# Reworking a nanobody against an Aureibaculum NTF2 family protein

The starting design is a 120-residue nanobody that sits, mainly through CDR2, against a nuclear transport factor 2 family protein from Aureibaculum.

Target sequence: MSQMTFAQSNDELEIKEVIDVFFEGLHAGDTLKIKETVGGKVIMQSVNNSGLKSVIFSDFLKNIASINPETTKIKEKIISLNIKSDGVMANAWAPYEFYINSEFSHCGINSFQLIKIEGNWKIIYIIDTRRKDNCN

Starting nanobody: QVKLQQSGGGLVQPGGSLRLSCAASESLNIFHTLGWYRQAPGNQRELVATIDFFGFIDYADSVKGRFTISRDNAKNTVYLQMNNLEPGDTAVYYCNLLDDDLSEDDEDYWGQGTQVTVSS

Modelled complex:
């Protein structure tokens, strides 16, 4: 019981660190830090009542790098993080709130899919929902 | 007040390509979603494509695989690359900027329109 729980806790801690570094990079406009957390051809999408939207990862990074830090501060606040792992694959469920210059912009859920590559957890898929009401 | 200046368009044969541009009079920021709409005579204005600040794109089904929207925040400009044009693409194309800032009201700004004609 406890050793199996400990093994799951180690993966969960490692996966949490990868996700934390991703958002640390996002908040700082640090595209190299973001790149460290993803594997291969990471897929990024967003969905709402109007439908599914996609971004090319390199364009996402370019747009993040274009944020002027002297006028614009973004913060994605992760409310909670639920992780399930199965050795070489994992997912994470992360309710969030997004702020621009300390003012609420939108909320939703991030859904992450990760795989373990050469001993390191990497994000390969992110999809979120975005809404202005009914936040968690 | 944001003004949108469109360029491009014209007459092209079926299978041809055109590129539309739309320049904003003010700097594009994180609240701005840019888009292209079109209106053929006798029809309602319809969505062609949108792109938000982070680059998340939505396309109308009728143009997927043929049209590409892009934005250049440094040049305050949005583009529409139109490939493999068909007679059904004939319309006036309008650039749109949706300003979804944190205030109570969203605001739309529209370009002047540009004619695209695809004829045999």
């Amino acid at each position: 019981m406890s050793q199996m729980t400990f093994a799951q806790s180690n993966d969960e801690l490692e996966i949490k660190e990868v996700i934390d570094v991703f958002f640390e990079g996002l908040h700082a406009g640090d595209t190299l830090k973001i790149k460290e957390t993803v594997g291969g051809k990471v897929i990024m999408q967003s969905v709402n009542n109007s439908g599914l939207k996609s971004v090319i990862f390199s364009d996402f990074l370019k747009n993040i790098a274009s944020i002027n830090p002297e006028t614009t501060k973004i913060k994605e606040k992760i409310i909670s993080l639920n992780i399930k792992s199965d050795g070489v694959m994992a997912n994470a469920w992360a309710p969030y709130e997004f702020y621009i210059n300390s003012e609420f912009s939108h909320c939703g859920i991030n859904s992450f899919q990760l795989i373990k590559i050469e001993g390191n957890w990497k994000i390969i898929y992110i999809i979120d929902t975005r809404r202005k009401d009914n936040c968690n | 007040q944001v003004k949108l200046q469109q360029s491009g368009g014209g007459l092209v044969q079926p299978g041809g390509s055109l590129r539309l541009s739309c320049a904003a009079s003010e700097s594009l920021n994180i609240f701005h979603t840019l888009g292209w709409y079109r209106q053929a005579p006798g029809n309602q204005r319809e969505l062609v494509a949108t792109i938000d600040f982070f680059g998340f794109i939505d396309y109308a089904d009728s143009v997927k695989g043929r049209f590409t929207i892009s934005r250049d925040n440094a040049k305050n400009t949005v583009y529409l690359q139109m490939n493999n044009l068909e007679p059904g693409d004939t319309a006036v194309y309008y650039c749109n900027l949706l300003d979804d800032d944190l205030s109570e009201d969203d605001e739309d700004y529209w370009g002047q329109g540009t004619q695209v004609t695809v004829s045999s």

Numbering runs sequentially along each chain, not by an antibody scheme. Nothing here is measured: every structure and effect on binding comes from a model.

In CDR2, Phe53 and Phe54 lie against the target's helix around Asn63, Phe56 fits between that helix and the neighbouring strands, and Asp52 forms a salt bridge with the target's Arg130. CDR1 rests on the target's Thr72 and Ile100, while CDR3 reaches its Glu103 and Lys132. Each round modifies the baseline, the best design so far.

## Round 1: leucine in place of Asp100

With leucine in place of Asp100 in CDR3, predicted affinity is lower. The aspartate's salt bridge to the target's Lys132 gives way to a backbone hydrogen bond. A hydrocarbon side chain probably makes a poor neighbour for that charge. Asp100 stays.

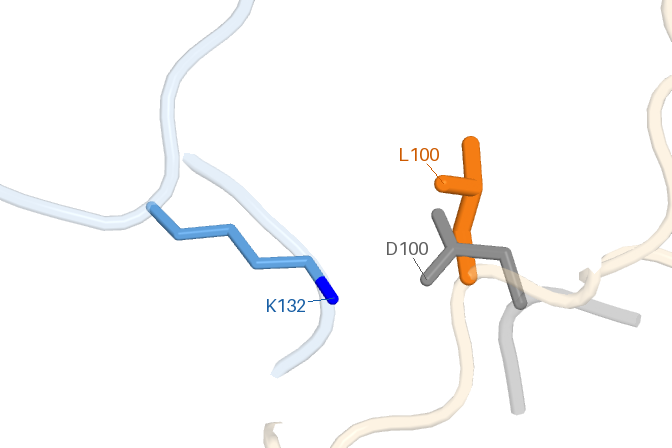
Leucine in place of Asp100 beside the target's Lys132, with the old side chain gray, the new one orange and target residues blue. In every panel, a dashed line is a polar contact in that particular model; only those that persist from model to model count as bonds in the text.

## Round 2: leucine in place of Phe54

Leucine in place of Phe54 in CDR2 makes a far poorer predicted binder. The phenyl ring nestles among the target's Phe60, Ile64 and Phe98, while the backbone hydrogen-bonds to Asn63. The variant cannot be placed reliably, suggesting that this hydrophobic pocket needs the ring's size and shape. Phe54 is retained.

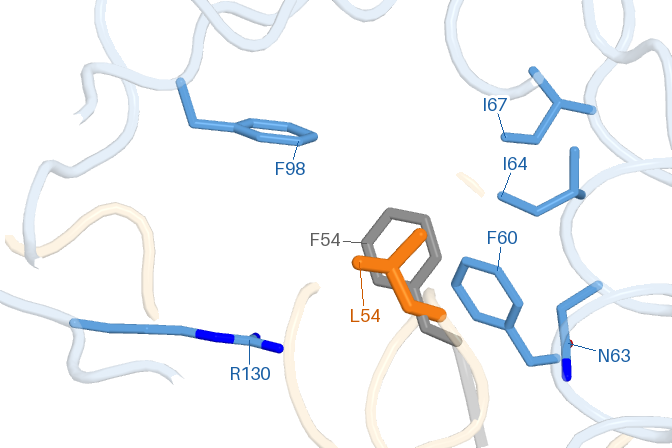
Leucine in place of Phe54, near the target's Phe60, Asn63, Ile64 and Phe98.

## Round 3: tyrosines in place of Phe56 and Asp58, glutamate in place of Asp108

Tyrosines go in place of Phe56 and Asp58, with glutamate in place of Asp108, and computed binding goes up. Tyr56 keeps the old ring's contacts with the target's Gln45, Ser46, Lys53, Val55 and Phe60, though here it loses Met44, Ser54 and Arg130. Tyr58 adds the target's Gly51 to its Lys53 contact, while CDR3 position 108 makes no lasting contact either way.

Tyrosine's ring and hydroxyl plausibly suit these partly polar strands, but no single change can be credited. All three enter the baseline.

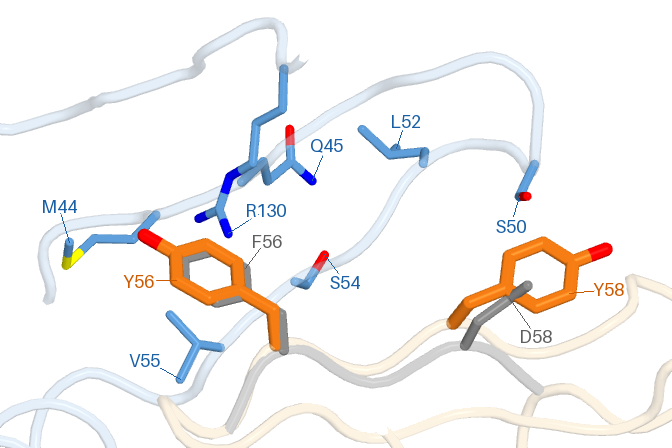
Tyrosines in place of Phe56 and Asp58, with the target's Met44, Gln45, Ser54, Val55 and Arg130.

## Round 4: leucine in place of Ile30, tyrosine in place of Phe54, phenylalanine in place of Tyr58

The predicted effect of leucine in place of Ile30, tyrosine in place of Phe54 and phenylalanine in place of Tyr58 is strongly negative. In the baseline, Ile30 touches the target's Thr72 and Ile100, Phe54 fills the pocket, and Tyr58 covers Gly51 and Lys53. The variant has no dependable placement. Burying a hydroxyl at 54 could be costly, but the changes are not separated, and all are dropped.

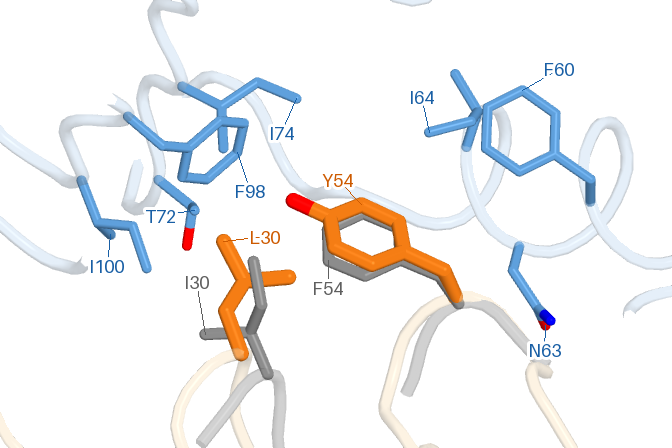
Tyrosine in place of Phe54 and leucine in place of Ile30, near the target's Phe60, Thr72, Phe98 and Ile100.

## Round 5: tyrosine in place of Phe54, proline in place of Ile57, lysine in place of Asp100

Computed binding goes down sharply with tyrosine in place of Phe54, proline in place of Ile57 and lysine in place of Asp100. The complex is too uncertain to read, and any of these could contribute. Tyrosine adds polarity to the pocket, proline lacks an amide hydrogen where Ile57 pairs with the target's Ser54 backbone, and lysine brings a like charge to its Lys132. None is kept.

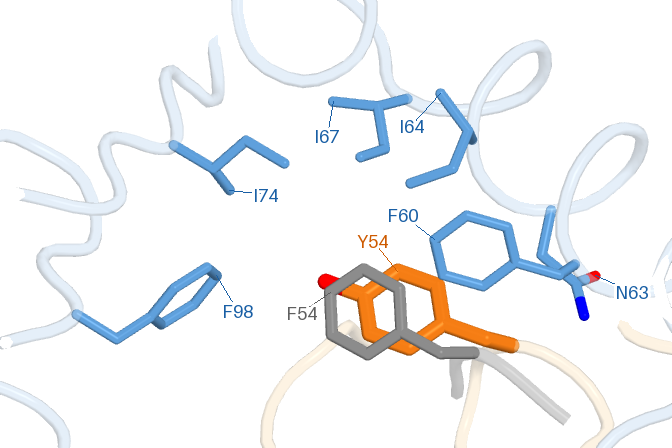
Tyrosine in place of Phe54, overlaid on the earlier pose near the target's Phe60, Ile64 and Phe98.

## Round 6: histidine in place of Tyr56

Histidine in place of Tyr56 leaves predicted affinity much lower. Tyrosine spans the target's strand residues and helical Phe60, whereas the variant finds no convincing position. A smaller, more polar ring probably covers that surface poorly, so tyrosine stays.

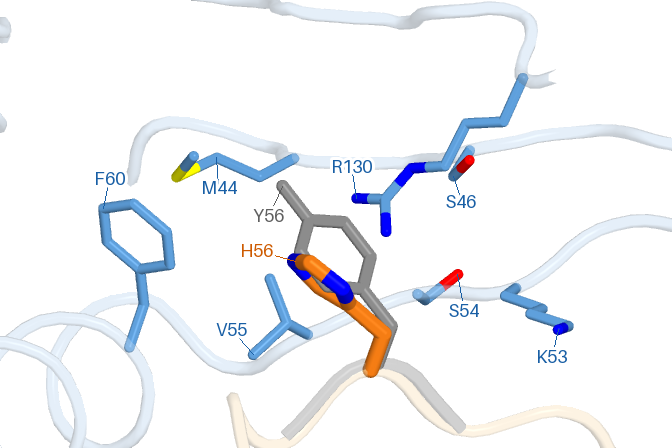
Histidine in place of Tyr56, overlaid on the earlier pose near the target's Lys53, Val55 and Phe60.

## Round 7: proline in place of Tyr56

With proline in place of Tyr56, the nanobody is a much poorer predicted binder. No trustworthy complex emerges. Proline is probably too short to reach across the target's Ser46, Val55 and Phe60, and may also distort CDR2. The baseline stands.

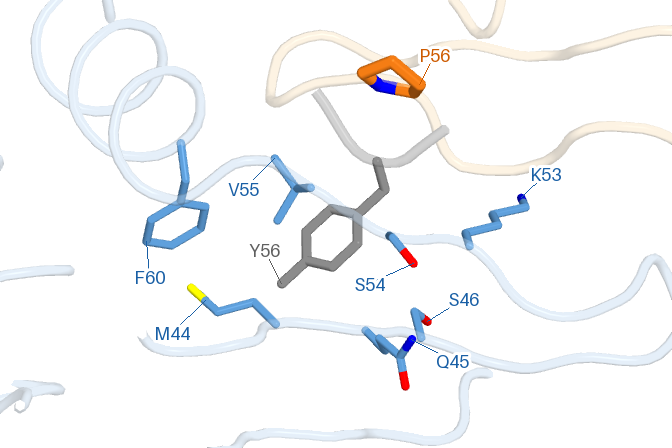
Proline in place of Tyr56, overlaid on the earlier pose near the target's Ser46, Val55 and Phe60.

## Round 8: arginine in place of Phe31

Arginine in place of Phe31 in CDR1 has a positive predicted effect. The phenylalanine leans on the target's Ile100, which arginine only grazes, so the contacts do not explain the gain. A charged residue may simply suit this edge of the site. Arg31 is carried forward.

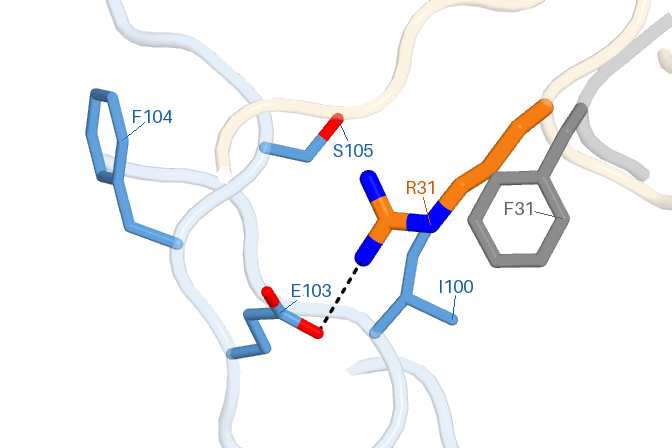
Arginine in place of Phe31, near the target's Ile100, Glu103, Phe104 and Ser105.

## Round 9: glutamate in place of Asp100

Predicted affinity is about the same with glutamate in place of Asp100. The salt bridge to the target's Lys132 fades to a glancing contact. Taken with the leucine result, this suggests that nearby negative charge matters more than exact pairing. Asp100 remains.

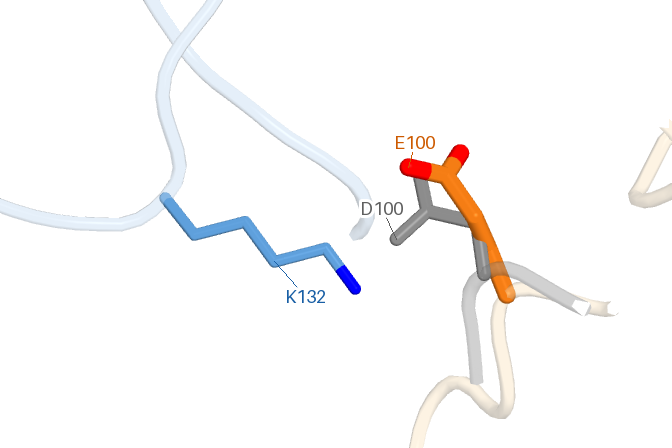
Glutamate in place of Asp100, beside the target's Lys132.

## Round 10: glycine in place of Ile57

Glycine in place of Ile57 brings computed binding down. The backbone hydrogen bond with the target's Ser54 survives. Tyr56 trades the target's Arg130, which it touches in the current baseline, for Met44, and the nanobody's Asn73 gains a hydrogen bond to the target's Ser66. These shifts give no clear explanation, though glycine may leave CDR2 too flexible. Ile57 is kept.

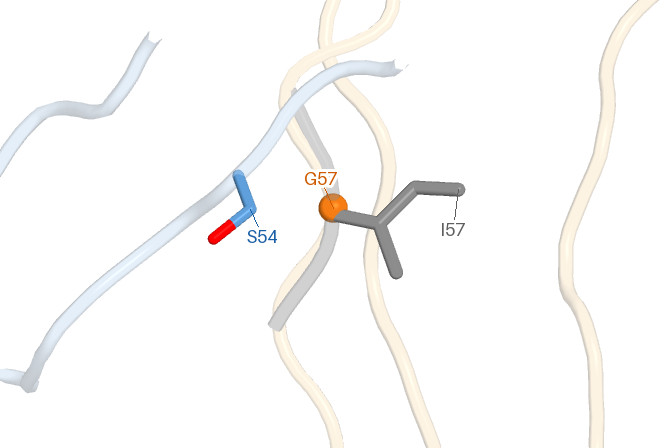
Glycine in place of Ile57, opposite the target's Ser54.

## Round 11: glutamate in place of Asp106

Glutamate in place of Asp106 in CDR3 has an essentially neutral predicted effect. A faint contact with the target's Lys132 disappears. Elsewhere, Phe53 settles against the target's Asn63 and Leu102 leaves its Ser105. Position 106 seems peripheral here, and the baseline is unchanged.

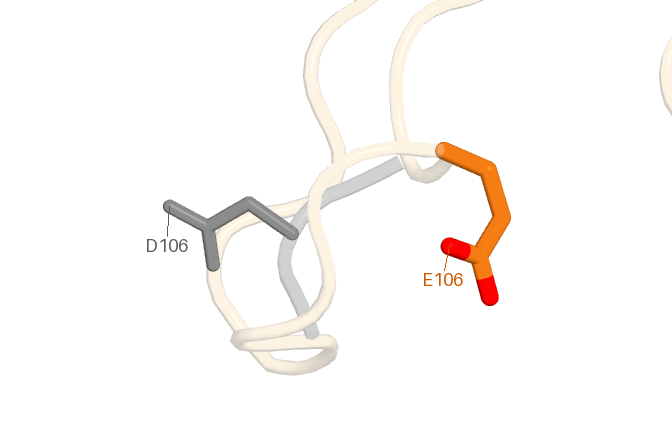
Glutamate in place of Asp106, with the old binder overlaid on the new pose and no target residue close enough to draw.

## Round 12: glutamine in place of Asp106

With glutamine in place of Asp106, computed binding holds roughly steady. Both residues merely brush the target's Lys132, so this charge apparently contributes little in this baseline. Aspartate stays.

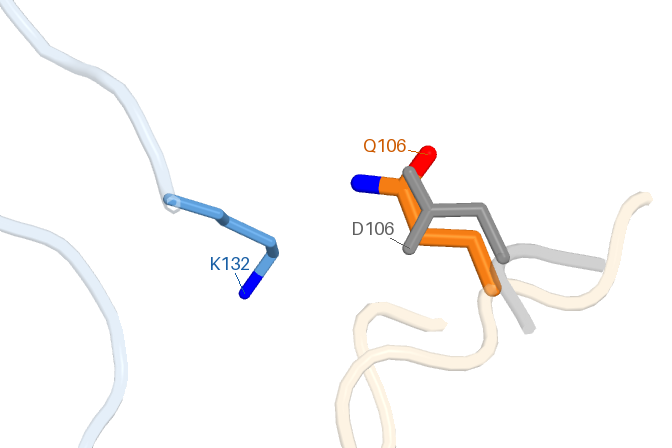
Glutamine in place of Asp106, near the target's Lys132.

## Round 13: proline in place of Leu102

Proline in place of Leu102 in CDR3 gives a better predicted binder. The baseline leucine lies against the target's Ser105. Proline rests on Glu103 instead, and the nanobody's Asp100 gains a hydrogen bond to Ser105. Proline's restricted backbone may hold the loop in a favorable shape. Pro102 joins the baseline.

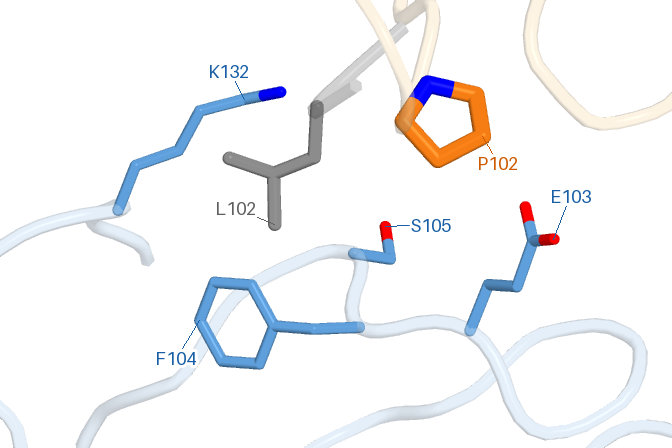
Proline in place of Leu102, near the target's Glu103, Phe104, Ser105 and Lys132.

## Round 14: histidine in place of Gly55, serine in place of Tyr56, asparagine in place of Asp106

Combining histidine in place of Gly55, serine in place of Tyr56 and asparagine in place of Asp106 has a large negative predicted effect. Where glycine skims the target, His55 meets its Asp59 and hydrogen-bonds to Asn63, while Phe54 loses its backbone bond to Asn63. Ser56 only brushes the strands that tyrosine covers. Asn106 touches the target's Lys132 without the salt bridge Asp106 now makes. Losing the ring probably matters, but the blame cannot be apportioned. All three are discarded.

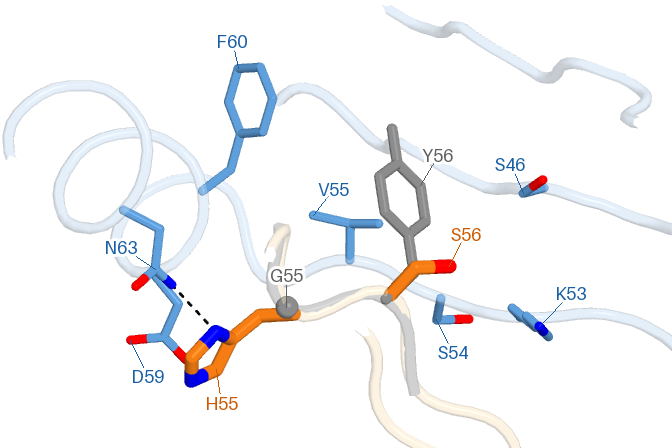
Serine in place of Tyr56 and histidine in place of Gly55, near the target's Lys53, Val55, Asp59 and Asn63.

## Round 15: leucine in place of Gly55

For leucine in place of Gly55, predicted affinity is lower. Leucine presses on the target's Asp59 and Asn63, but Phe54 again loses its backbone bond, and Tyr56 loses the target's Arg130. A bulky side chain here seems to nudge its neighbours out of position. Gly55 stays.

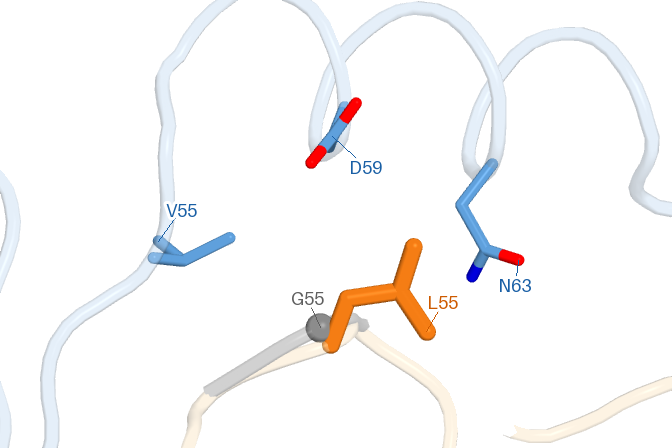
Leucine in place of Gly55, beside the target's Val55, Asp59 and Asn63.

## Round 16: asparagine in place of Phe54

Asparagine in place of Phe54 sends computed binding steeply down. The baseline ring contacts the target's Phe60, Ile64, Ile74 and Phe98, while the variant yields no credible arrangement. A small polar amide presumably fills this oily pocket badly. Phe54 is retained.

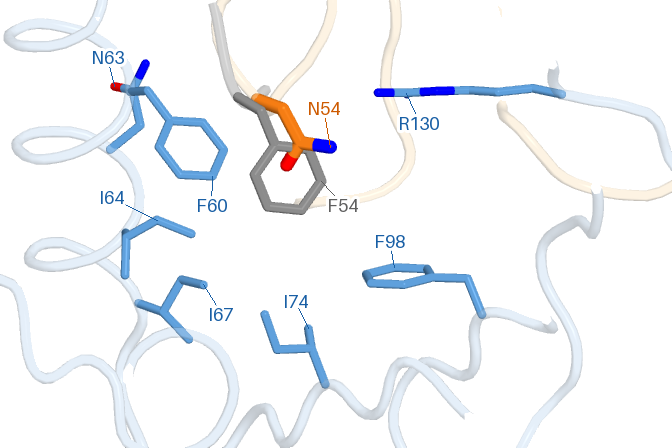
Asparagine in place of Phe54, overlaid on the earlier pose near the target's Phe60, Ile64, Ile74 and Phe98.

## The final design

The best design is the baseline from round 13, which differs from the start by Arg31, Tyr56, Tyr58, Pro102 and Glu108. It is a far better predicted binder, with a confidently modelled interface.

Final nanobody: QVKLQQSGGGLVQPGGSLRLSCAASESLNIRHTLGWYRQAPGNQRELVATIDFFGYIYYADSVKGRFTISRDNAKNTVYLQMNNLEPGDTAVYYCNLLDDDPSEDDEEYWGQGTQVTVSS

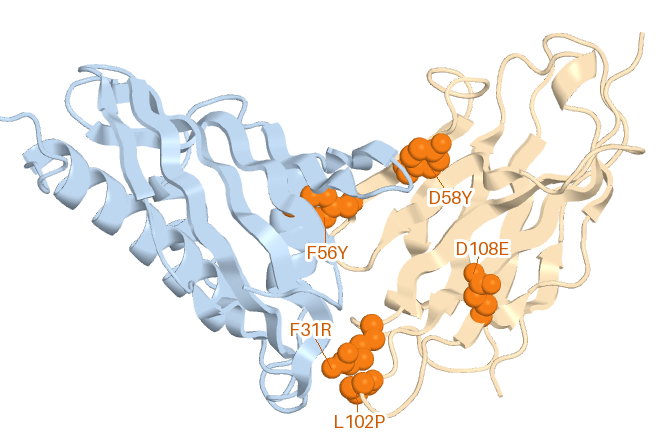
The final complex, with the target pale blue, the nanobody pale orange and side chains that differ from the start as orange spheres.

## What this target wants

The predictions favor an interface carried by CDR2, with phenylalanine at 54 in the target's hydrophobic pocket and a large aromatic residue at 56 across its strands. They favor glycine at 55 and isoleucine at 57, whose backbone pairs with the target's Ser54. Tyr58 is supported only in combination, and Asp52 and Phe53 keep their contacts but are untested.

Around this core, the model prefers arginine at 31, an acidic residue at 100 near the target's Lys132, and proline at 102, while tolerating glutamate or glutamine at 106. It argues against smaller or more polar residues at 54, giving up the six-membered ring at 56, bulk at 55, glycine at 57 and leucine at 100.